# Side-chain edits in a nanobody against a bacterial DNA-binding protein

A protein surface that mixes nonpolar side chains with charged ones poses a chemical problem: a binder has to cover the greasy parts without stripping the charges of water and leaving them unpaired. The target here, a bacterial DNA-binding protein or possibly one domain of it, presented such a surface, with leucine and methionine lying among mostly acidic residues. The binder was a 112-residue nanobody. All structures and binding effects described here were computed, not measured.

Target sequence: MNQEVLDNLQLAERWKLIGTQTAIAKRFQRLRALPKSNPRHLKAFKIGNQARYRLLDIMEYEDRNAQRSRRTIGSNQASR

Starting nanobody: EVQLVESGGGLVQAGGSLRLSCVASGIIIENRAMAWYRQPPGNERDWVATIYKGRTAYADSVKGRFTVSRDNAKNTLYLQMNSLEPEDTATYYCWDFTSRIWGQGTLVTVSS

Predicted structure:
Amino acid sequence: MNQEVLDNLQLAERWKLIGTQTAIAKRFQRLRALPKSNPRHLKAFKIGNQARYRLLDIMEYEDRNAQRSRRTIGSNQASR
Amino acid sequence: EVQLVESGGGLVQAGGSLRLSCVASGIIIENRAMAWYRQPPGNERDWVATIYKGRTAYADSVKGRFTVSRDNAKNTLYLQMNSLEPEDTATYYCWDFTSRIWGQGTLVTVSS
Repeated sequence: MNQEVLDNLQLAERWKLIGTQTAIAKRFQRLRALPKSNPRHLKAFKIGNQARYRLLDIMEYEDRNAQRSRRTIGSNQASR
Repeated sequence: EVQLVESGGGLVQAGGSLRLSCVASGIIIENRAMAWYRQPPGNERDWVATIYKGRTAYADSVKGRFTVSRDNAKNTLYLQMNSLEPEDTATYYCWDFTSRIWGQGTLVTVSS
């Protein structure tokens, strides 16, 4: 299997998210619905009605949002 | 004008190690999305590893054994391959996602 493309479960595992499959899918759906100008916008494509994520797009997302996981008082790095 | 030149392939016994190099010209590799692929004899080209800035990812079959890295001063991408297995026998290619350029490949043969 080519691991350059992730589904929702594989992405959740990569990000170590906790929750039901339904809650995680809904969370990813909200991120995909954000405007592309928003740094939290999750880029995806579809196979049928199922979201898929190119690994490089996920790595770019992770780099763009790295400081959010270290959240500091008064930091607003999400807006950049 | 973009060129990627792989080297470091060869014949090695199972359990051995090799380090592949991919020297780039016509681009600056720092912070670029680049990857290693491999093509086993008679098979399709398979993804091996990707590097983007300080982030890396690996195919499950090589995770824990292979490490992708780069030396920005030498404009060179590396693939350190440890604990080699006969199934790792392939021509290994360097890939640049932005220019969409392949190298010519370097052959790795792992004997049992």

Residues are numbered sequentially along each chain, not by an antibody scheme. Each trial was made on the best design up to that point, called the current lead, and compared with it.

## CDR3 and its partners in CDR2

Trial 1 changed binder Phe97, in CDR3, to Tyr. The starting design had no reliable pose, so the phenylalanine had no assignable contacts. Predicted affinity increased, and the variant became the current lead. Tyr97 rested against target Leu56. Tyrosine keeps a ring suited to a leucine while adding a hydroxyl that can face polar surroundings, although this contact alone did not explain its advantage.

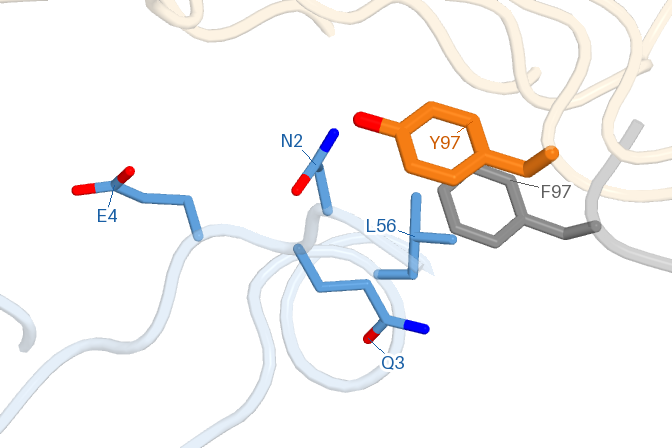
Phe97 to Tyr near target Asn2, Gln3, Glu4 and Leu56, with the old side chain gray, the new one orange and target residues blue. Throughout, dashed lines are the polar contacts of just the one model drawn; a bond that most other predictions lack is treated as absent in the text.

In trial 2, binder Arg100, a CDR3 residue that only grazed target Met1, was changed to Tyr. The variant was a poorer predicted binder and was set aside. It could not be placed reliably on the target. So faint a contact did not account for the loss, but a positive charge may be useful near an acidic site.

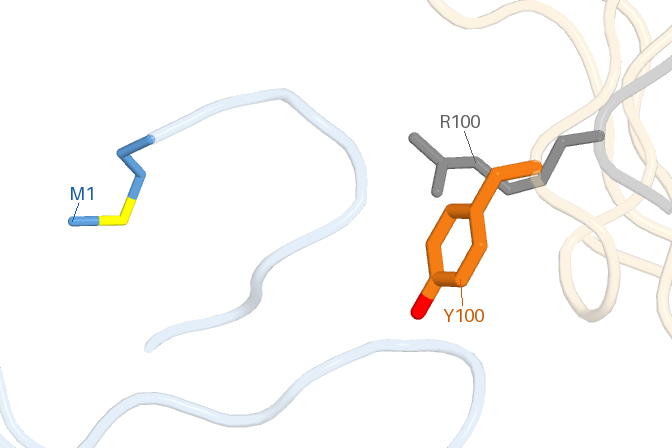
Arg100 to Tyr, with target Met1.

Trial 3 combined Ala57 to Met in CDR2 with Tyr97 to Gly. These binder residues had lain against target Leu55 and Leu56, respectively. The pair brought a predicted loss, and the current lead was kept. No dependable pose emerged. Glycine removed the ring that covered Leu56, and methionine may have crowded Leu55, but the two effects could not be separated.

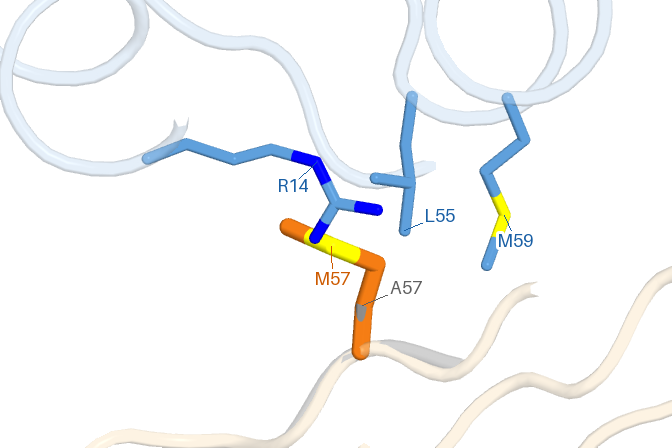
Ala57 to Met, overlaid on the earlier design's pose, with target Arg14, Leu55 and Met59.

## CDR2 along the target helix

Trial 4 changed binder Arg55 to Ile. The arginine had contacted target Met59 and Glu62 and donated a hydrogen bond to the Glu62 backbone. Predicted affinity increased greatly, and Ile55 joined Tyr97 in the current lead. The isoleucine fitted against Met59, Glu62 and Asp63, while binder Asp60, in the framework, gained contact and a backbone hydrogen bond with target Gln3. A compact nonpolar group probably covered the methionine and the carbon portions of the acidic side chains better than a flexible, charged one.

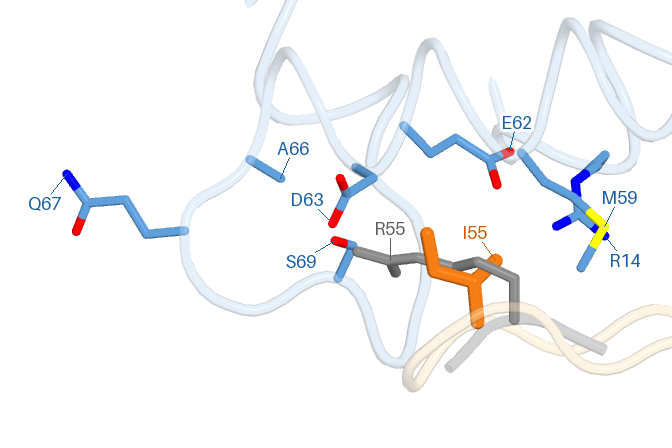
Arg55 to Ile, with target residues including Arg14, Met59, Glu62 and Asp63.

Binder Ala57, which now touched both Leu55 and Met59 of the target, was changed to Leu in trial 5. The edit was predicted to be severely damaging and was dropped. The model no longer settled on a binding mode. Although the neighbors were nonpolar, the space between them apparently had room for little more than a methyl group.

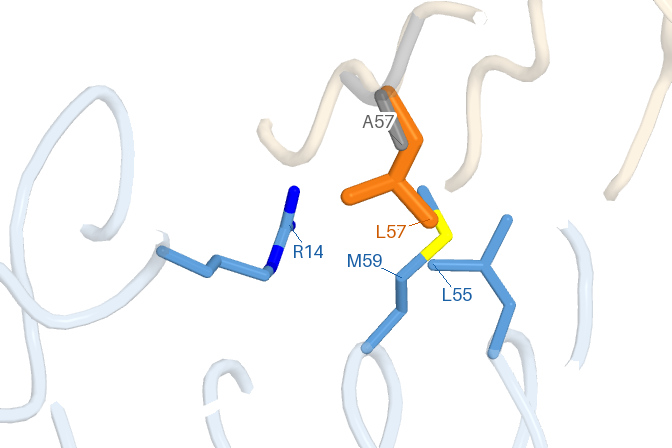
Ala57 to Leu, overlaid on the earlier design's pose, with target Arg14, Leu55 and Met59.

Trial 6 changed binder Thr56, which made a backbone hydrogen bond to target Arg14, to Ile. In the predictions this variant scored below the current lead, so threonine stayed. Ile56 merely brushed Met59 and the hydrogen bond was gone, although binder Tyr52 picked up a contact with target Leu56. The larger side chain may have nudged the backbone away from Arg14.

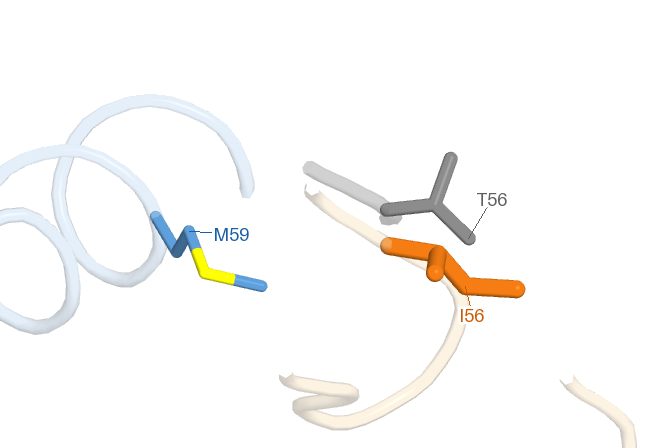
Thr56 to Ile, with target Met59.

In trial 7, binder Tyr52 was changed to Arg. Its ring had lain across target Met59, Glu60 and Asp63. The result was a large predicted loss, and the edit was discarded. Its pose was too uncertain to read. Arginine could in principle pair with either acid, so the outcome suggested that nonpolar cover mattered more here than opposite charge.

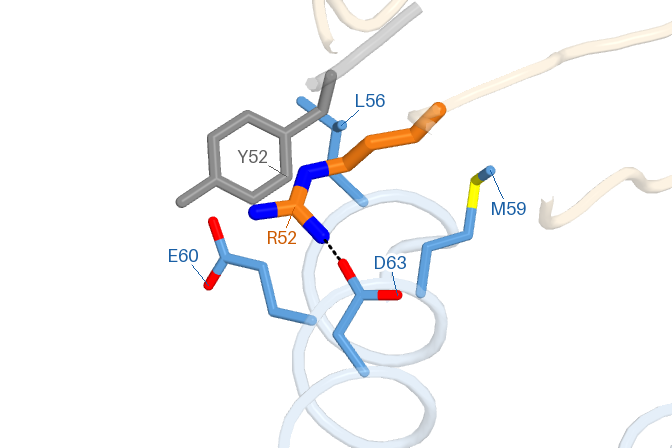
Tyr52 to Arg, with target Leu56, Met59, Glu60 and Asp63.

Trial 8 changed the same Tyr52 to His, putting a different ring in place of the one on Met59, Glu60 and Asp63. Predicted affinity decreased sharply, and tyrosine was retained. No credible placement was found. Aromatic character was apparently not enough, perhaps because the smaller, more polar imidazole was a poor partner for methionine.

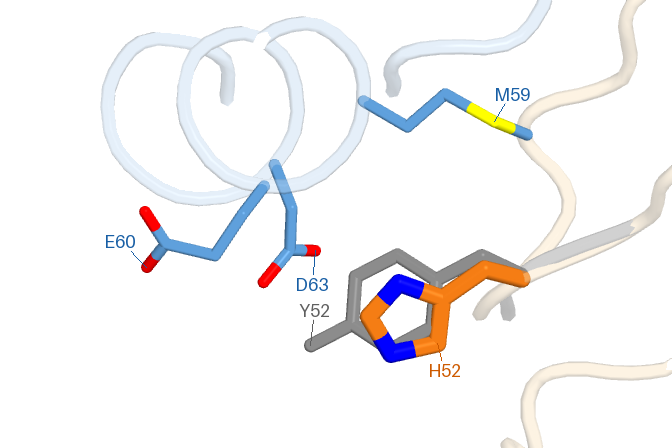
Tyr52 to His, overlaid on the earlier design's pose, with target Met59, Glu60 and Asp63.

## CDR1 and the neighboring CDR2 positions

Trial 9 changed binder Ala33 to Ile in CDR1, where the alanine made only marginal contact with target Leu56. This was a much poorer predicted binder and went no further. The complex lacked a well-defined arrangement. A light contact need not mean spare room, and the branched side chain may have collided with the target or with the nanobody's own loops.

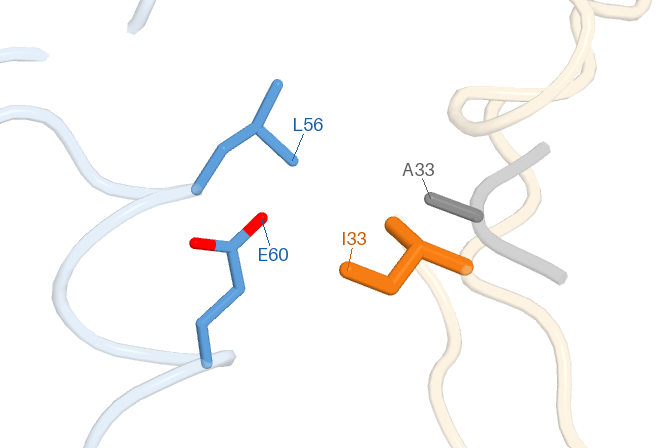
Ala33 to Ile, with target Leu56 and Glu60.

Trial 10 changed binder Tyr52, still the partner of target Met59, Glu60 and Asp63, to Pro. Predicted affinity fell steeply, leaving the current lead unchanged. The variant had no trustworthy pose. Proline is nonpolar but has little reach, and its constrained backbone may also have distorted CDR2.

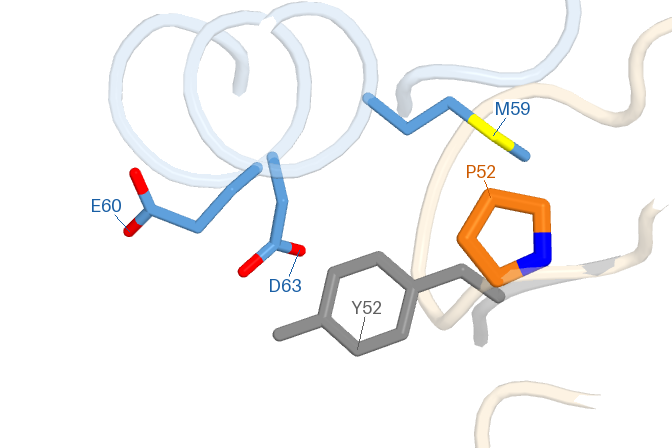
Tyr52 to Pro, overlaid on the earlier design's pose, with target Met59, Glu60 and Asp63.

Binder Thr50, a CDR2 residue resting on target Met59, was changed to His in trial 11. The edit was predicted to be highly damaging and was not kept. The nanobody's position became uncertain. A bulkier polar ring probably could not fit where the small threonine met the methionine.

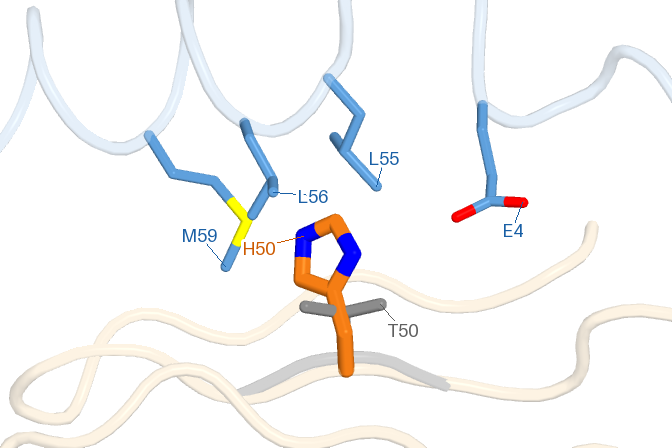
Thr50 to His, overlaid on the earlier design's pose, with target Glu4, Leu55, Leu56 and Met59.

Trial 12 changed binder Gly54, in CDR2, to Ser. The glycine had no persistent contact with the target. The edit was predicted to be tolerated, with essentially no change, and the current lead kept glycine. Serine likewise stayed clear of the target, consistent with a position that could accept a small side chain without profiting from it.

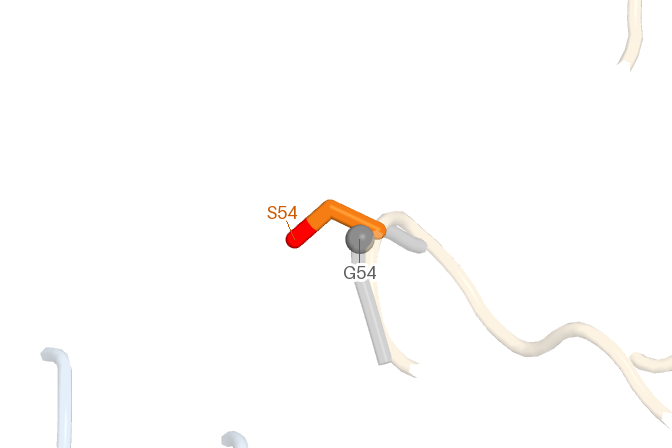
Gly54 to Ser, with no target residue close enough to be drawn.

## CDR2 and CDR3 across the site

Trial 13 paired Tyr52 to His with Ile55 to Leu. Both binder residues had touched target Met59 and Asp63, with Tyr52 also reaching Glu60 and Ile55 reaching Glu62. The variant scored far below the current lead in predicted binding and was abandoned. The pose shifted: His52 kept only Met59, Leu55 just skimmed Glu62 and Asp63, and binder Asp60 lost its hold on target Gln3. His52 alone had caused a large predicted loss in trial 8, so the effect of Leu55 remained unknown.

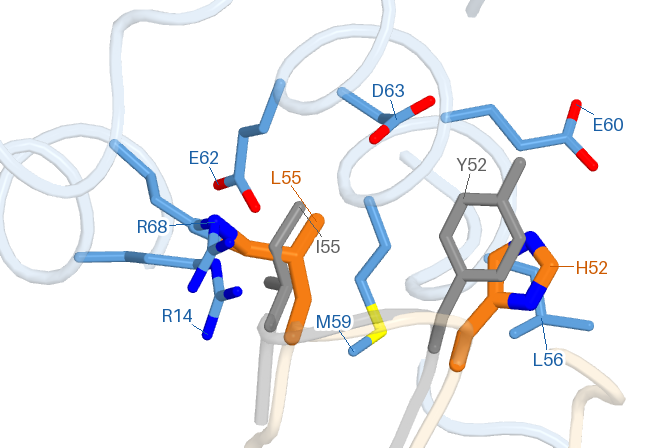
Ile55 to Leu and Tyr52 to His, with target residues including Met59, Glu60, Glu62 and Asp63.

Trial 14 combined Tyr52 to Leu with Trp95 to Thr in CDR3. The tyrosine had covered target Met59, Glu60 and Asp63, whereas the tryptophan had no lasting target contact. Together the edits gave a predicted gain, and both entered the current lead. Leu52 lay against Met59 and Glu60, and Thr95 remained off the target. Elsewhere, binder Tyr37 came into contact with target Glu4, and binder Arg100 formed a salt bridge with it. Leucine plausibly preserved the nonpolar cover, while removing the bulky tryptophan may have let nearby residues approach Glu4. Neither edit was tested alone, so neither could be credited.

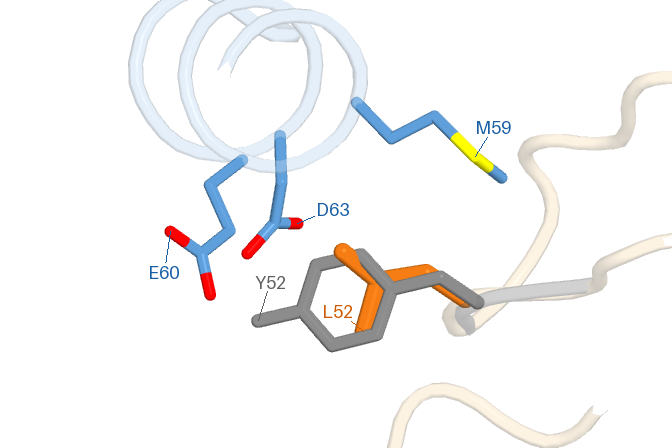
Tyr52 to Leu, with target Met59, Glu60 and Asp63.

In trial 15, binder Leu52 was changed to Asn and Thr98, in CDR3, to Ser. The leucine had contacted target Met59 and Glu60, and the threonine had lightly touched Leu56. Predicted affinity decreased greatly, and neither edit was carried forward. No stable pose was obtained. A polar amide at position 52 would fit the pattern of the arginine and histidine results, but Ser98 may also have contributed.

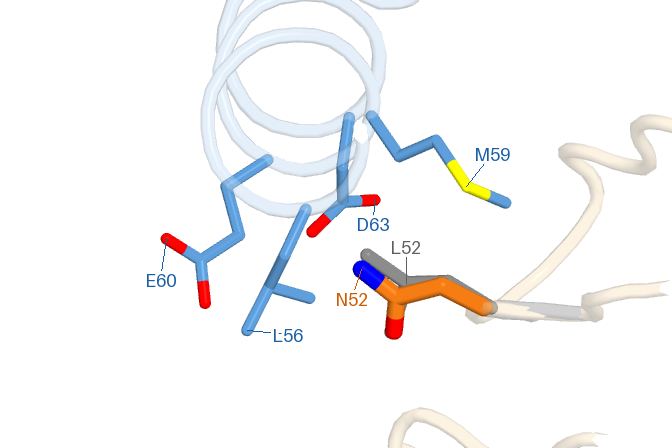
Leu52 to Asn, overlaid on the earlier design's pose, with target Leu56, Met59, Glu60 and Asp63.

Trial 16 made the binder edits Ile55 to His and Tyr97 to Phe. Ile55 had sat against target Met59, Glu62 and Asp63, while Tyr97 by now touched both Leu56 and Glu4 and was hydrogen-bonded to the latter. The combination was a far poorer predicted binder and was rejected. Its contacts could not be assigned with confidence. Phenylalanine lacked the hydroxyl for Glu4, in keeping with trial 1, and histidine placed a polar ring beside Met59. Either or both could have been responsible.

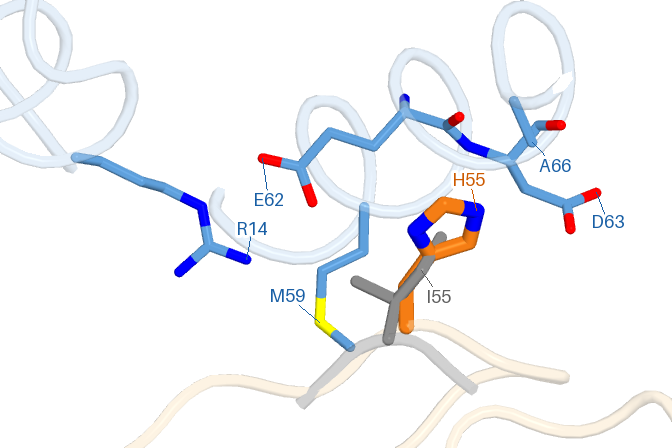
Ile55 to His, with target Arg14, Met59, Glu62, Asp63 and Ala66.

Trial 17 changed binder Ile55 to Ser and Arg100 to Glu. The isoleucine had covered target Met59, Glu62 and Asp63, and the arginine had formed the salt bridge with Glu4. A large predicted loss followed, and the current lead stood. Ser55 still touched Met59 and made hydrogen bonds to target Arg14 and Glu62, but Glu100 had no consistent target contact and binder Tyr37 parted from Glu4. The new hydrogen bonds apparently did not offset some combination of reduced nonpolar cover and a reversed charge near Glu4.

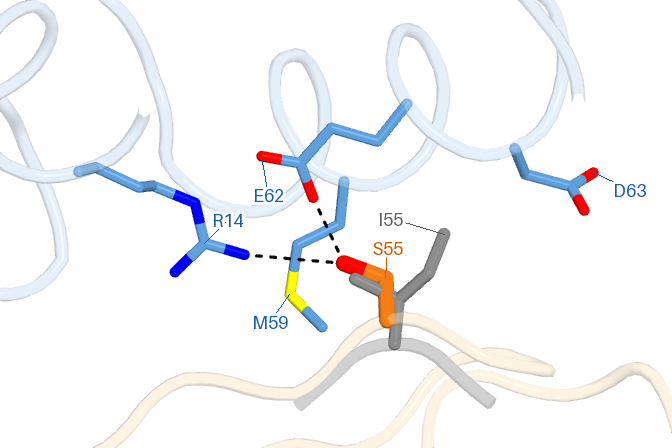
Ile55 to Ser, with target Arg14, Met59, Glu62 and Asp63.

## The interface as a whole

The best design was that of trial 14, carrying Tyr52 to Leu, Arg55 to Ile, Trp95 to Thr and Phe97 to Tyr. It was a far better predicted binder than the starting nanobody, though its modelled interface was only moderately confident.

Final nanobody: EVQLVESGGGLVQAGGSLRLSCVASGIIIENRAMAWYRQPPGNERDWVATILKGITAYADSVKGRFTVSRDNAKNTLYLQMNSLEPEDTATYYCTDYTSRIWGQGTLVTVSS

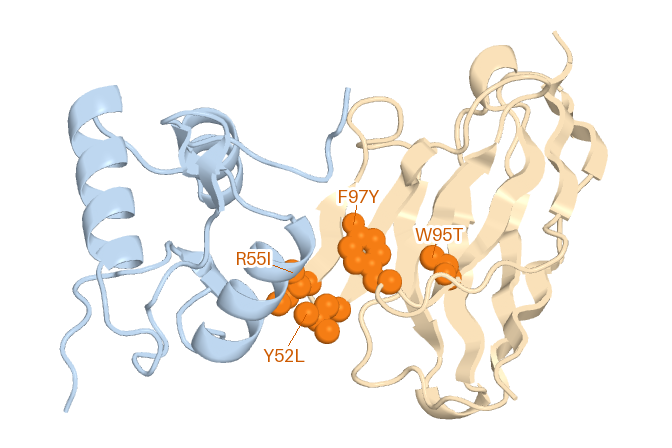
The whole final complex, with the target pale blue, the binder pale orange and the side chains that differ from the start as orange spheres.

The predictions favored nonpolar cover over the target's helical patch. Binder Thr50, Leu52 and Ile55 surrounded target Met59, binder Trp47 and Ala57 met Leu55, and binder Tyr97 covered Leu56. Position 52 suited a largely nonpolar side chain with some reach, such as leucine or tyrosine, and position 55 suited isoleucine. Small residues were preferred at positions 33, 50 and 57.

Around that patch, the favored design supplied polar partners. Target Glu4 received hydrogen bonds from binder Tyr37 and Tyr97 and a salt bridge from Arg100, and target Asp63 paired with binder Lys53. Backbone hydrogen bonds linked binder Thr56 to target Arg14 and binder Asp60 to target Gln3.

The predictions argued against arginine at 52 or 55 despite the nearby acids, histidine or proline at 52, added bulk at 33, 50 or 57, isoleucine at 56, and giving up the tyrosine at 97 or the positive charge at 100. Overall, they favored closely fitted nonpolar side chains at the center of the site, with hydrogen bonds and positive charges at its rim.